Researcher: The binder, a nanobody, covers a patch of helices and neighbouring strands on a thioesterase from Gammaproteobacteria.

The target sequence is: MDALGHLNNVVYYRYAETARIHYLEKLGMFNKQSFLVLAQASCKYILPVVYPETLQIGVRCKKIGTTSIVFEYLFYSQQQQKTVATAQAVVVNLDKETNKSKPWSEQQRQDVFALEQTVNHIPEH

The starting nanobody is: EVQLAESGGGLVEPGGSLRLSCAASGRDFSRLIIGWGRQAPGKQRELVATITPDGTTKYVDSVKGRFTISRDNAKNTVYLQMNSLKPEDTAVYYCNALYTLGDPYHFLSWGQGTQVTVSS

Predicted structure:
Amino acid sequence: MDALGHLNNVVYYRYAETARIHYLEKLGMFNKQSFLVLAQASCKYILPVVYPETLQIGVRCKKIGTTSIVFEYLFYSQQQQKTVATAQAVVVNLDKETNKSKPWSEQQRQDVFALEQTVNHIPEH
Amino acid sequence: EVQLAESGGGLVEPGGSLRLSCAASGRDFSRLIIGWGRQAPGKQRELVATITPDGTTKYVDSVKGRFTISRDNAKNTVYLQMNSLKPEDTAVYYCNALYTLGDPYHFLSWGQGTQVTVSS
């Protein structure tokens, strides 16, 4: 918590990272020749969160480009029954050997669309 | 809204076996995508295995052939059978789930974890 007893803003970025990692893990996106680099992240704080509150963290693919994914996050407070923050992150698929951007495979793209379909969502593409 | 409780951890000799259980409550278990992750001392969490509602499984390479994930929808439980355990498998094992609240988002839940120690 910060000095005012509110949830520290850095913690929202940590929650977003955790959610993104679990999202990618569920897709089975382990690739020894590539890795994902965080290119951009932002967070919009809507309502203050004070101790004690329980947050539920939602994640989805907002957009899948040729070499990137834009993740979109929703932070929901059980105590307030409201969304208290939103966030976005842009990750880029890099080749570990060349350190250059690398297209998603067709299978990776299909896996993203299939997962998003389970929540009735179609990413931009 | 999804609560997960792990059990079955403990101390085991190299080459031994353990079976972890993850009991889920609070939402329709049959729709959950459930997985096991682990965190070794001083390391970040990593995926171990996942299982979808239709029973499709995936494993990280380091555990293929040794670990088996399964689900029992009647008991709202997912199991991780761990055979041929090695000292490098020593970690806190946690289960995690993706669920929905009706919004077009994947919500995340994970348990407190259960310790597995493989002594050499």

How do they meet?

Modeller: The binder's CDR3 runs along the target strand from Gln56 to Arg60, while CDR1, CDR2 and framework residues meet the helix carrying target His22 and Lys26. Numbering is sequential along each chain rather than by an antibody scheme. All structures and binding changes here are computed, not measured. Each mutant is compared with the template, the best design so far.

Researcher: Could T52L with L98F give the binder a tighter hold on the target?

Modeller: Yes, a tighter hold is predicted, and this mutant becomes the template. In CDR3, binder Leu98 rested against target Lys26; phenylalanine also reaches Tyr23 and Leu115, plausibly filling a hydrophobic space between helices. CDR2 position 52 has no steady contact before or after, though the two mutations' effects cannot be separated.

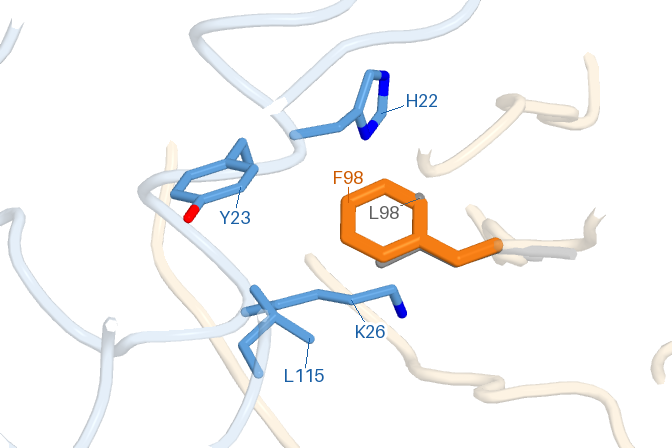
L98F beside target His22, Tyr23, Lys26 and Leu115, with the old side chain gray, the new one orange and target residues blue. In every panel, a dashed line is a polar contact in that particular model; the text follows the consensus of the predictions, so the two can differ.

Researcher: Is the F98W and H106K mutant predicted to strengthen or weaken binding?

Modeller: Predicted to weaken it greatly, with no reliable placement of the binder. In CDR3, binder His106 nestles against target Tyr23, Leu115 and Val119 and hydrogen-bonds to Glu116. Lysine may suit that partly hydrophobic site poorly, or tryptophan may overfill Phe98's space.

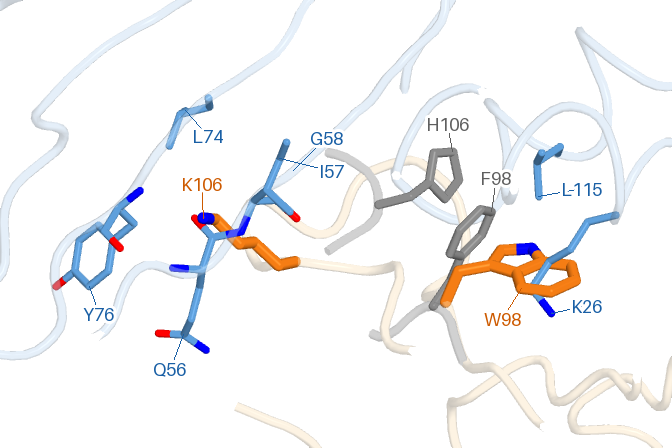
H106K and F98W, laid onto the template's pose, with target Lys26, Gln56, Leu74 and Leu115.

Researcher: Should I expect T50Y with P104T to boost binding?

Modeller: No, expect a steep decline; the model cannot settle on a pose. Binder Thr50 in CDR2 only grazes target Lys26, and Pro104 in CDR3 makes a backbone hydrogen bond to Arg60. Tyrosine might crowd the helix, or losing proline might loosen the loop.

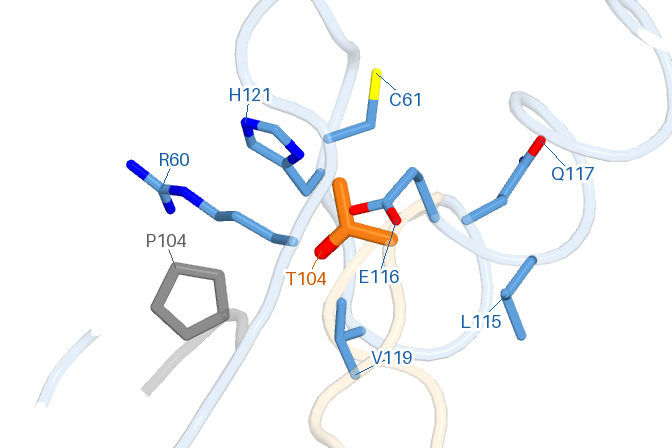
P104T, laid onto the template's pose, near target Arg60, Glu116, Val119 and His121.

Researcher: Could I34Q with H106Y tighten the hold?

Modeller: No, the predicted hold is far looser, and the pose is uncertain. Binder Ile34 in CDR1 merely brushes target Lys26, so its contacts explain little. Tyrosine is longer than His106 and may be unable to keep its hydrogen bond to target Glu116.

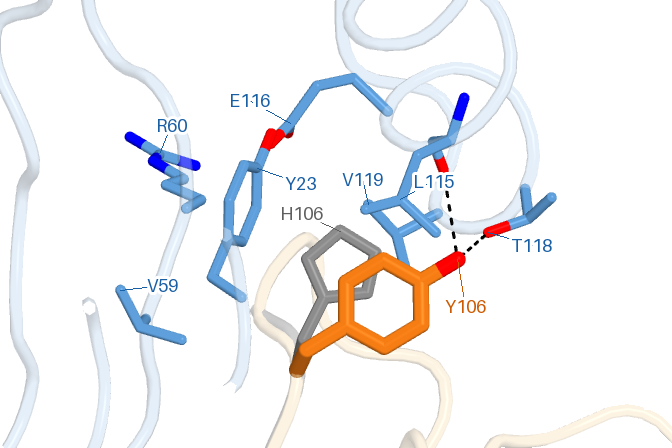
H106Y among target Tyr23, Val59, Arg60, Leu115 and Glu116.

Researcher: Does H106S with F107L strengthen or weaken predicted binding?

Modeller: It weakens it sharply, leaving no trustworthy pose. Binder Phe107 in CDR3 lies over target Gln56, Ile57, Gly58 and Leu74. Glycine has no side chain, leaving a surface that suits a flat ring. Leucine may cover it less well, while serine would leave much of His106's site empty.

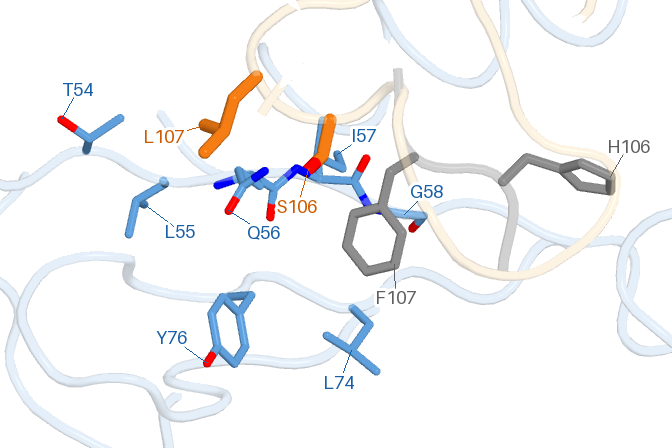
H106S and F107L, laid onto the template's pose, with target Gln56, Ile57, Gly58 and Leu74.

Researcher: Is a boost likely from T50L with F107I?

Modeller: No, expect a decline. Binder Leu50 leans on target Lys26 more than threonine did, but Ile107 only skims Gln56 through Gly58 and loses Leu74. The lost ring coverage probably outweighs the added helix contact.

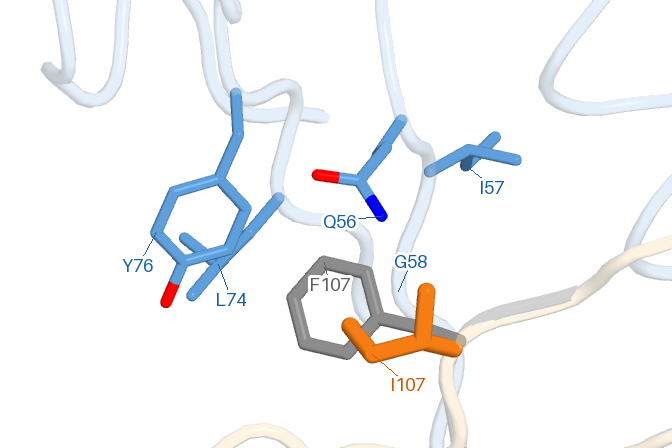
F107I over target Gln56, Ile57, Gly58 and Leu74.

Researcher: Could L101T with L108T give a firmer grip?

Modeller: No, the modelled grip is looser. Both sit in CDR3. Binder Leu101 touched target Gln56 and Tyr76, whereas threonine finds no lasting partner. Leu108 lay against target Thr18, Ala19 and His22, with a backbone hydrogen bond to Ile57; Thr108 keeps only His22. Smaller, more polar side chains seem to leave these surfaces uncovered.

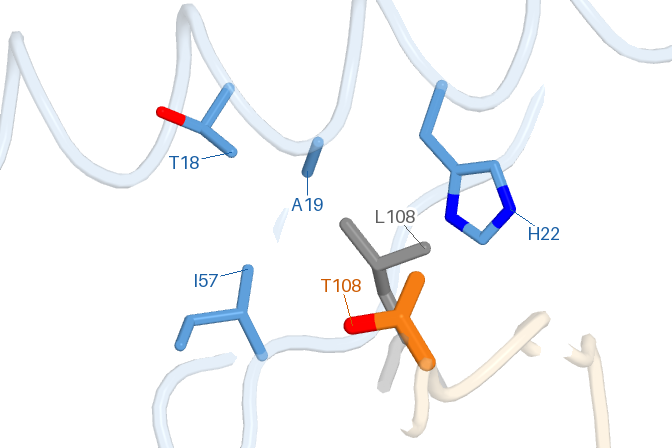
L108T beside target Thr18, Ala19, His22 and Ile57.

Researcher: Which way is K58Y with P104I predicted to move binding?

Modeller: Toward much weaker binding. Binder Lys58 in CDR2 forms a salt bridge with target Asp111 and a hydrogen bond to the Leu27 backbone; uncharged tyrosine keeps neither. Ile104 rests on target Arg60 and His121 but lacks proline's backbone bond to Arg60. Those lost polar links may account for the drop.

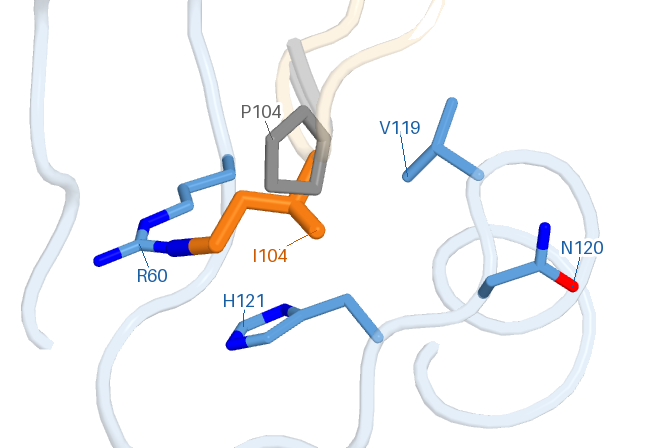
P104I near target Arg60, Val119, Asn120 and His121.

Researcher: Should I expect I34R with F107P to improve binding?

Modeller: No, expect a large decline, with no dependable pose. Arginine brings positive charge to a binder position near target Lys26. Proline removes Phe107's aromatic ring and constrains the backbone where CDR3 pairs with the target strand. Either could be responsible.

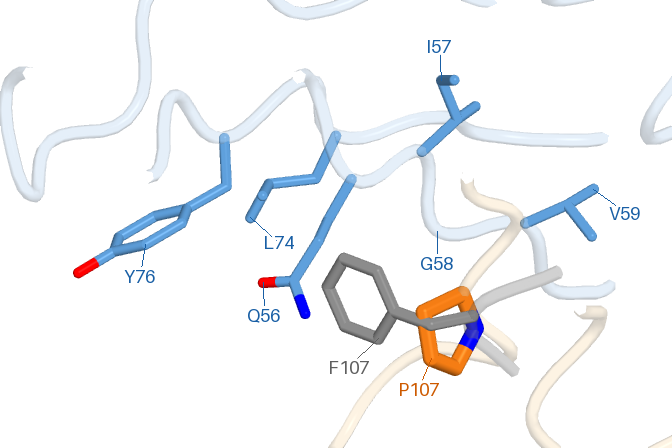
F107P against target Gln56, Ile57, Gly58, Val59 and Leu74.

Researcher: Could I33V with Y105W make the binder hold more tightly?

Modeller: Yes, the computed hold is tighter, and both mutations join the template. In CDR1, binder Val33 keeps isoleucine's contacts with target Lys26 and Thr118 and adds Leu115, though a backbone hydrogen bond to Lys26 goes. In CDR3, Trp105 covers the same target residues as tyrosine, Gly58 to Arg60 and Glu72 to Leu74, perhaps more fully with its broader ring. Binder Leu52 now meets target Ala114 and Thr118, and Thr50 hydrogen-bonds to the Lys26 backbone. Neither mutation can take sole credit.

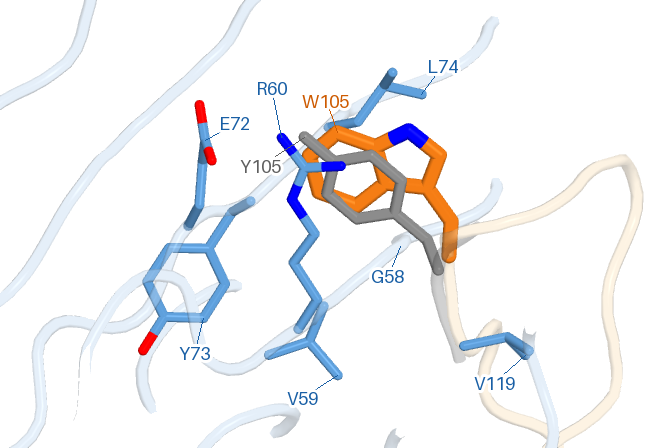
Y105W over target Gly58, Val59, Arg60, Glu72, Tyr73 and Leu74.

Researcher: Is L52E with D103L predicted to strengthen or weaken binding?

Modeller: Predicted to weaken it greatly. Binder Glu52 gives up leucine's contacts with target Ala114 and Thr118 and just brushes Lys26. In CDR3, Leu103 cannot make aspartate's hydrogen bond to target Asn120, and binder Val33 loses its helix contacts too. Charge apparently replaces useful hydrophobic surface at one site, and the reverse happens at the other.

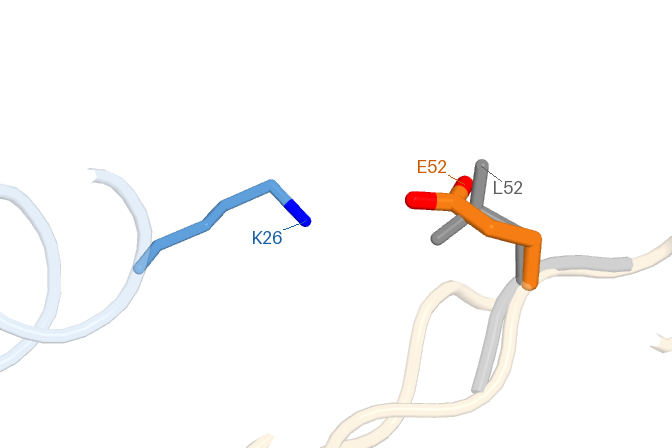
L52E near target Lys26, with the template laid onto the new pose.

Researcher: Should L101V with L108F boost binding?

Modeller: No, expect a severe decline, and the binder's position becomes unclear. Valine shortens binder Leu101's reach toward target Gln56. Phenylalanine may be too bulky for Leu108's place against target Thr18, Ala19 and His22.

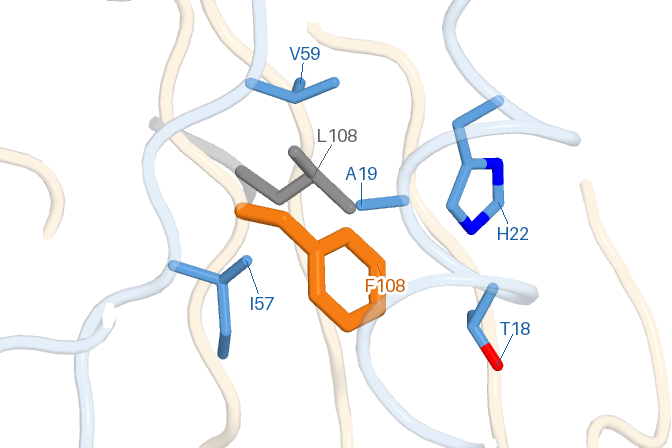
L108F among target Thr18, Ala19, His22, Ile57 and Val59.

Researcher: Could W105L with F107W tighten the grip?

Modeller: No, a far looser grip is predicted, without a credible pose. The binder's rings at 105 and 107 both lie over target Gly58 and Leu74. Leucine removes one and tryptophan enlarges the other, so their arrangement may matter more than total bulk.

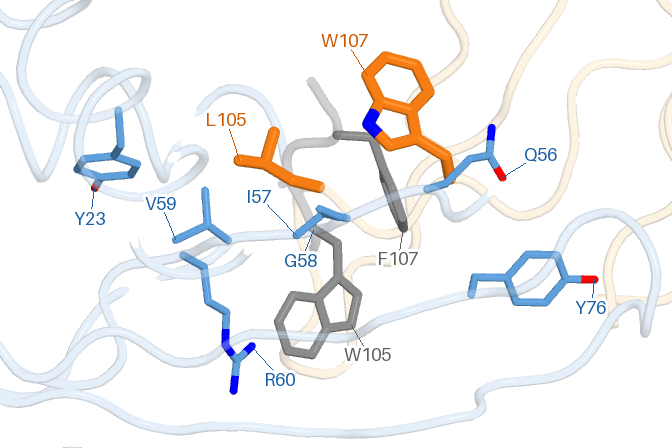
W105L and F107W along target Gln56 to Arg60, with Tyr23 and Tyr76.

Researcher: Does the L52V and N96R mutant bind more strongly or more weakly in the predictions?

Modeller: Much more weakly, and no pose stands out. Binder Asn96, early in CDR3, hydrogen-bonds to target Lys26; arginine would put a long, like-charged side chain there. Valine may also fall short of Leu52's partners, target Ala114 and Thr118.

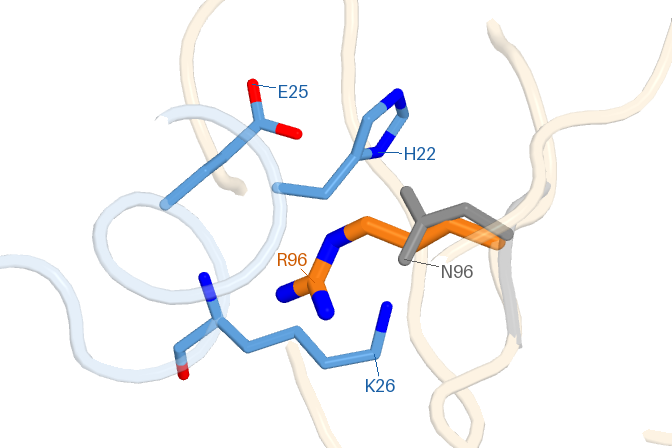
N96R, laid onto the template's pose, near target His22, Glu25 and Lys26.

Researcher: Should I expect a boost from L101F with F107G?

Modeller: No, expect a decline. Binder Gly107 retains just a faint contact with target Ile57, and Leu52 leaves its helix. Phe101, however, extends beyond target Gln56 to Leu74 and Tyr76. It may partly replace the missing ring, which could explain why the predicted loss is only moderate.

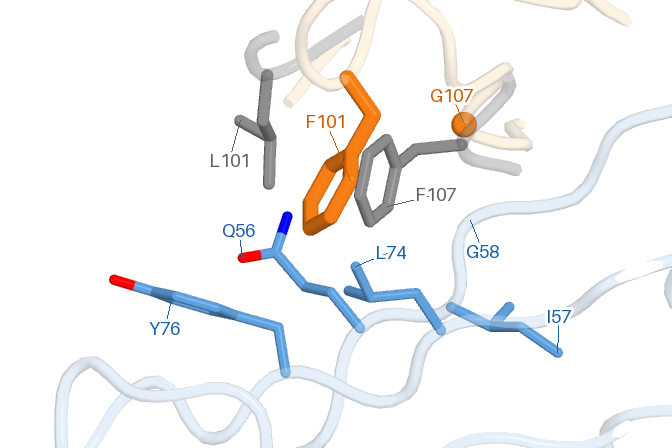
F107G and L101F by target Gln56, Ile57, Leu74 and Tyr76.

Researcher: Could P104G with F107Q give a tighter hold?

Modeller: No, the modelled hold is far looser. Binder Gly104 makes a backbone hydrogen bond to target Arg60 but loses proline's snug fit against Arg60 and His121. Polar Gln107 only skims the strand and misses target Leu74. A more flexible loop and the missing ring are plausible causes.

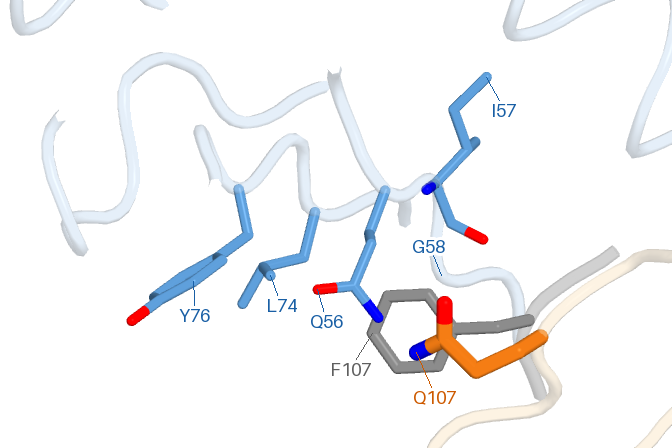
F107Q over target Gln56, Ile57, Gly58 and Leu74.

Researcher: Is F98L with L101S predicted to strengthen or weaken binding?

Modeller: Predicted to weaken it markedly, and the pose shifts. In this template, binder Phe98 touches target His22, Tyr23, Lys26, Val59 and Leu115; leucine keeps only His22 and Tyr23. Ser101 leaves target Gln56, and binder Arg45 loses its salt bridge to Glu25. New contacts elsewhere apparently fail to compensate.

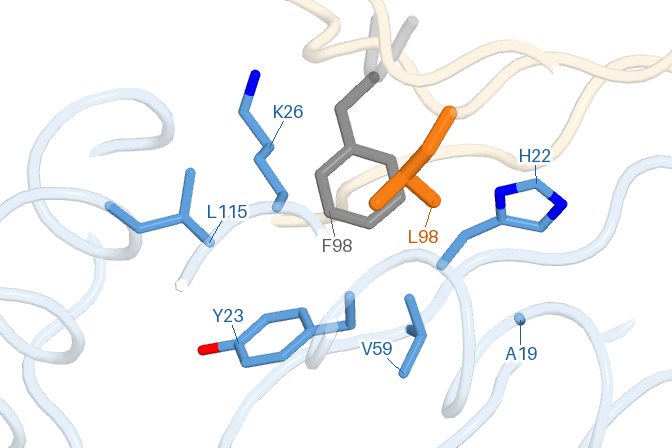
F98L among target His22, Tyr23, Lys26, Val59 and Leu115.

Researcher: Are A97D and F107N likely to boost binding?

Modeller: No, expect a steep decline, with the pose unresolved. Binder Ala97, at the base of CDR3, hardly meets target Lys26, so its contacts say little about aspartate's effect. Small, polar asparagine would probably leave Phe107's patch on the target strands exposed.

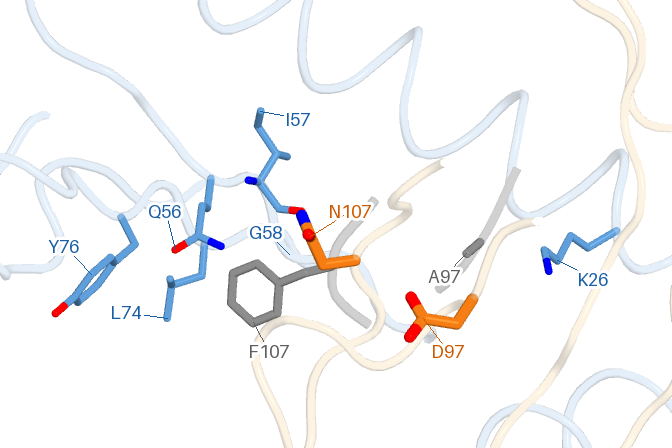
F107N and A97D with target Lys26, Gln56, Gly58 and Leu74.

Researcher: Which design comes out best overall?

Modeller: The one carrying I33V, T52L, L98F and Y105W. Its predicted binding is far better than the starting nanobody's, and its interface is modelled with confidence.

Its sequence is: EVQLAESGGGLVEPGGSLRLSCAASGRDFSRLVIGWGRQAPGKQRELVATILPDGTTKYVDSVKGRFTISRDNAKNTVYLQMNSLKPEDTAVYYCNAFYTLGDPWHFLSWGQGTQVTVSS

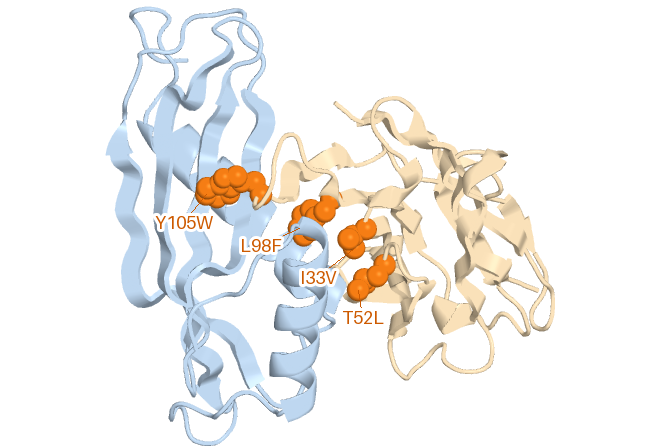
The whole final complex, target pale blue and binder pale orange, with side chains that differ from the start as orange spheres.

Researcher: What does this target want from a binder?

Modeller: Mutations came in pairs, so single-position preferences are inferences. The predictions favor a CDR3 that pairs its backbone with target Ile57 and Val59 and lays flat rings over Gly58 and Leu74: tryptophan at binder position 105 and phenylalanine at 107. Between them, His106 combines a close fit with a hydrogen bond to target Glu116.

On the helices, they favor binder Phe98 between target Tyr23, Lys26 and Leu115, Leu108 against Ala19 and His22, and aliphatic Val33 and Leu52 near Thr118. The polar links worth keeping are binder Asn96 to target Lys26, Lys58 to Asp111, and Asp103 to Asn120.

The predictions argue against replacing binder Pro104, His106 or Phe107, resizing Phe98 or Leu108, shortening Leu101, or adding positive charge beside target Lys26.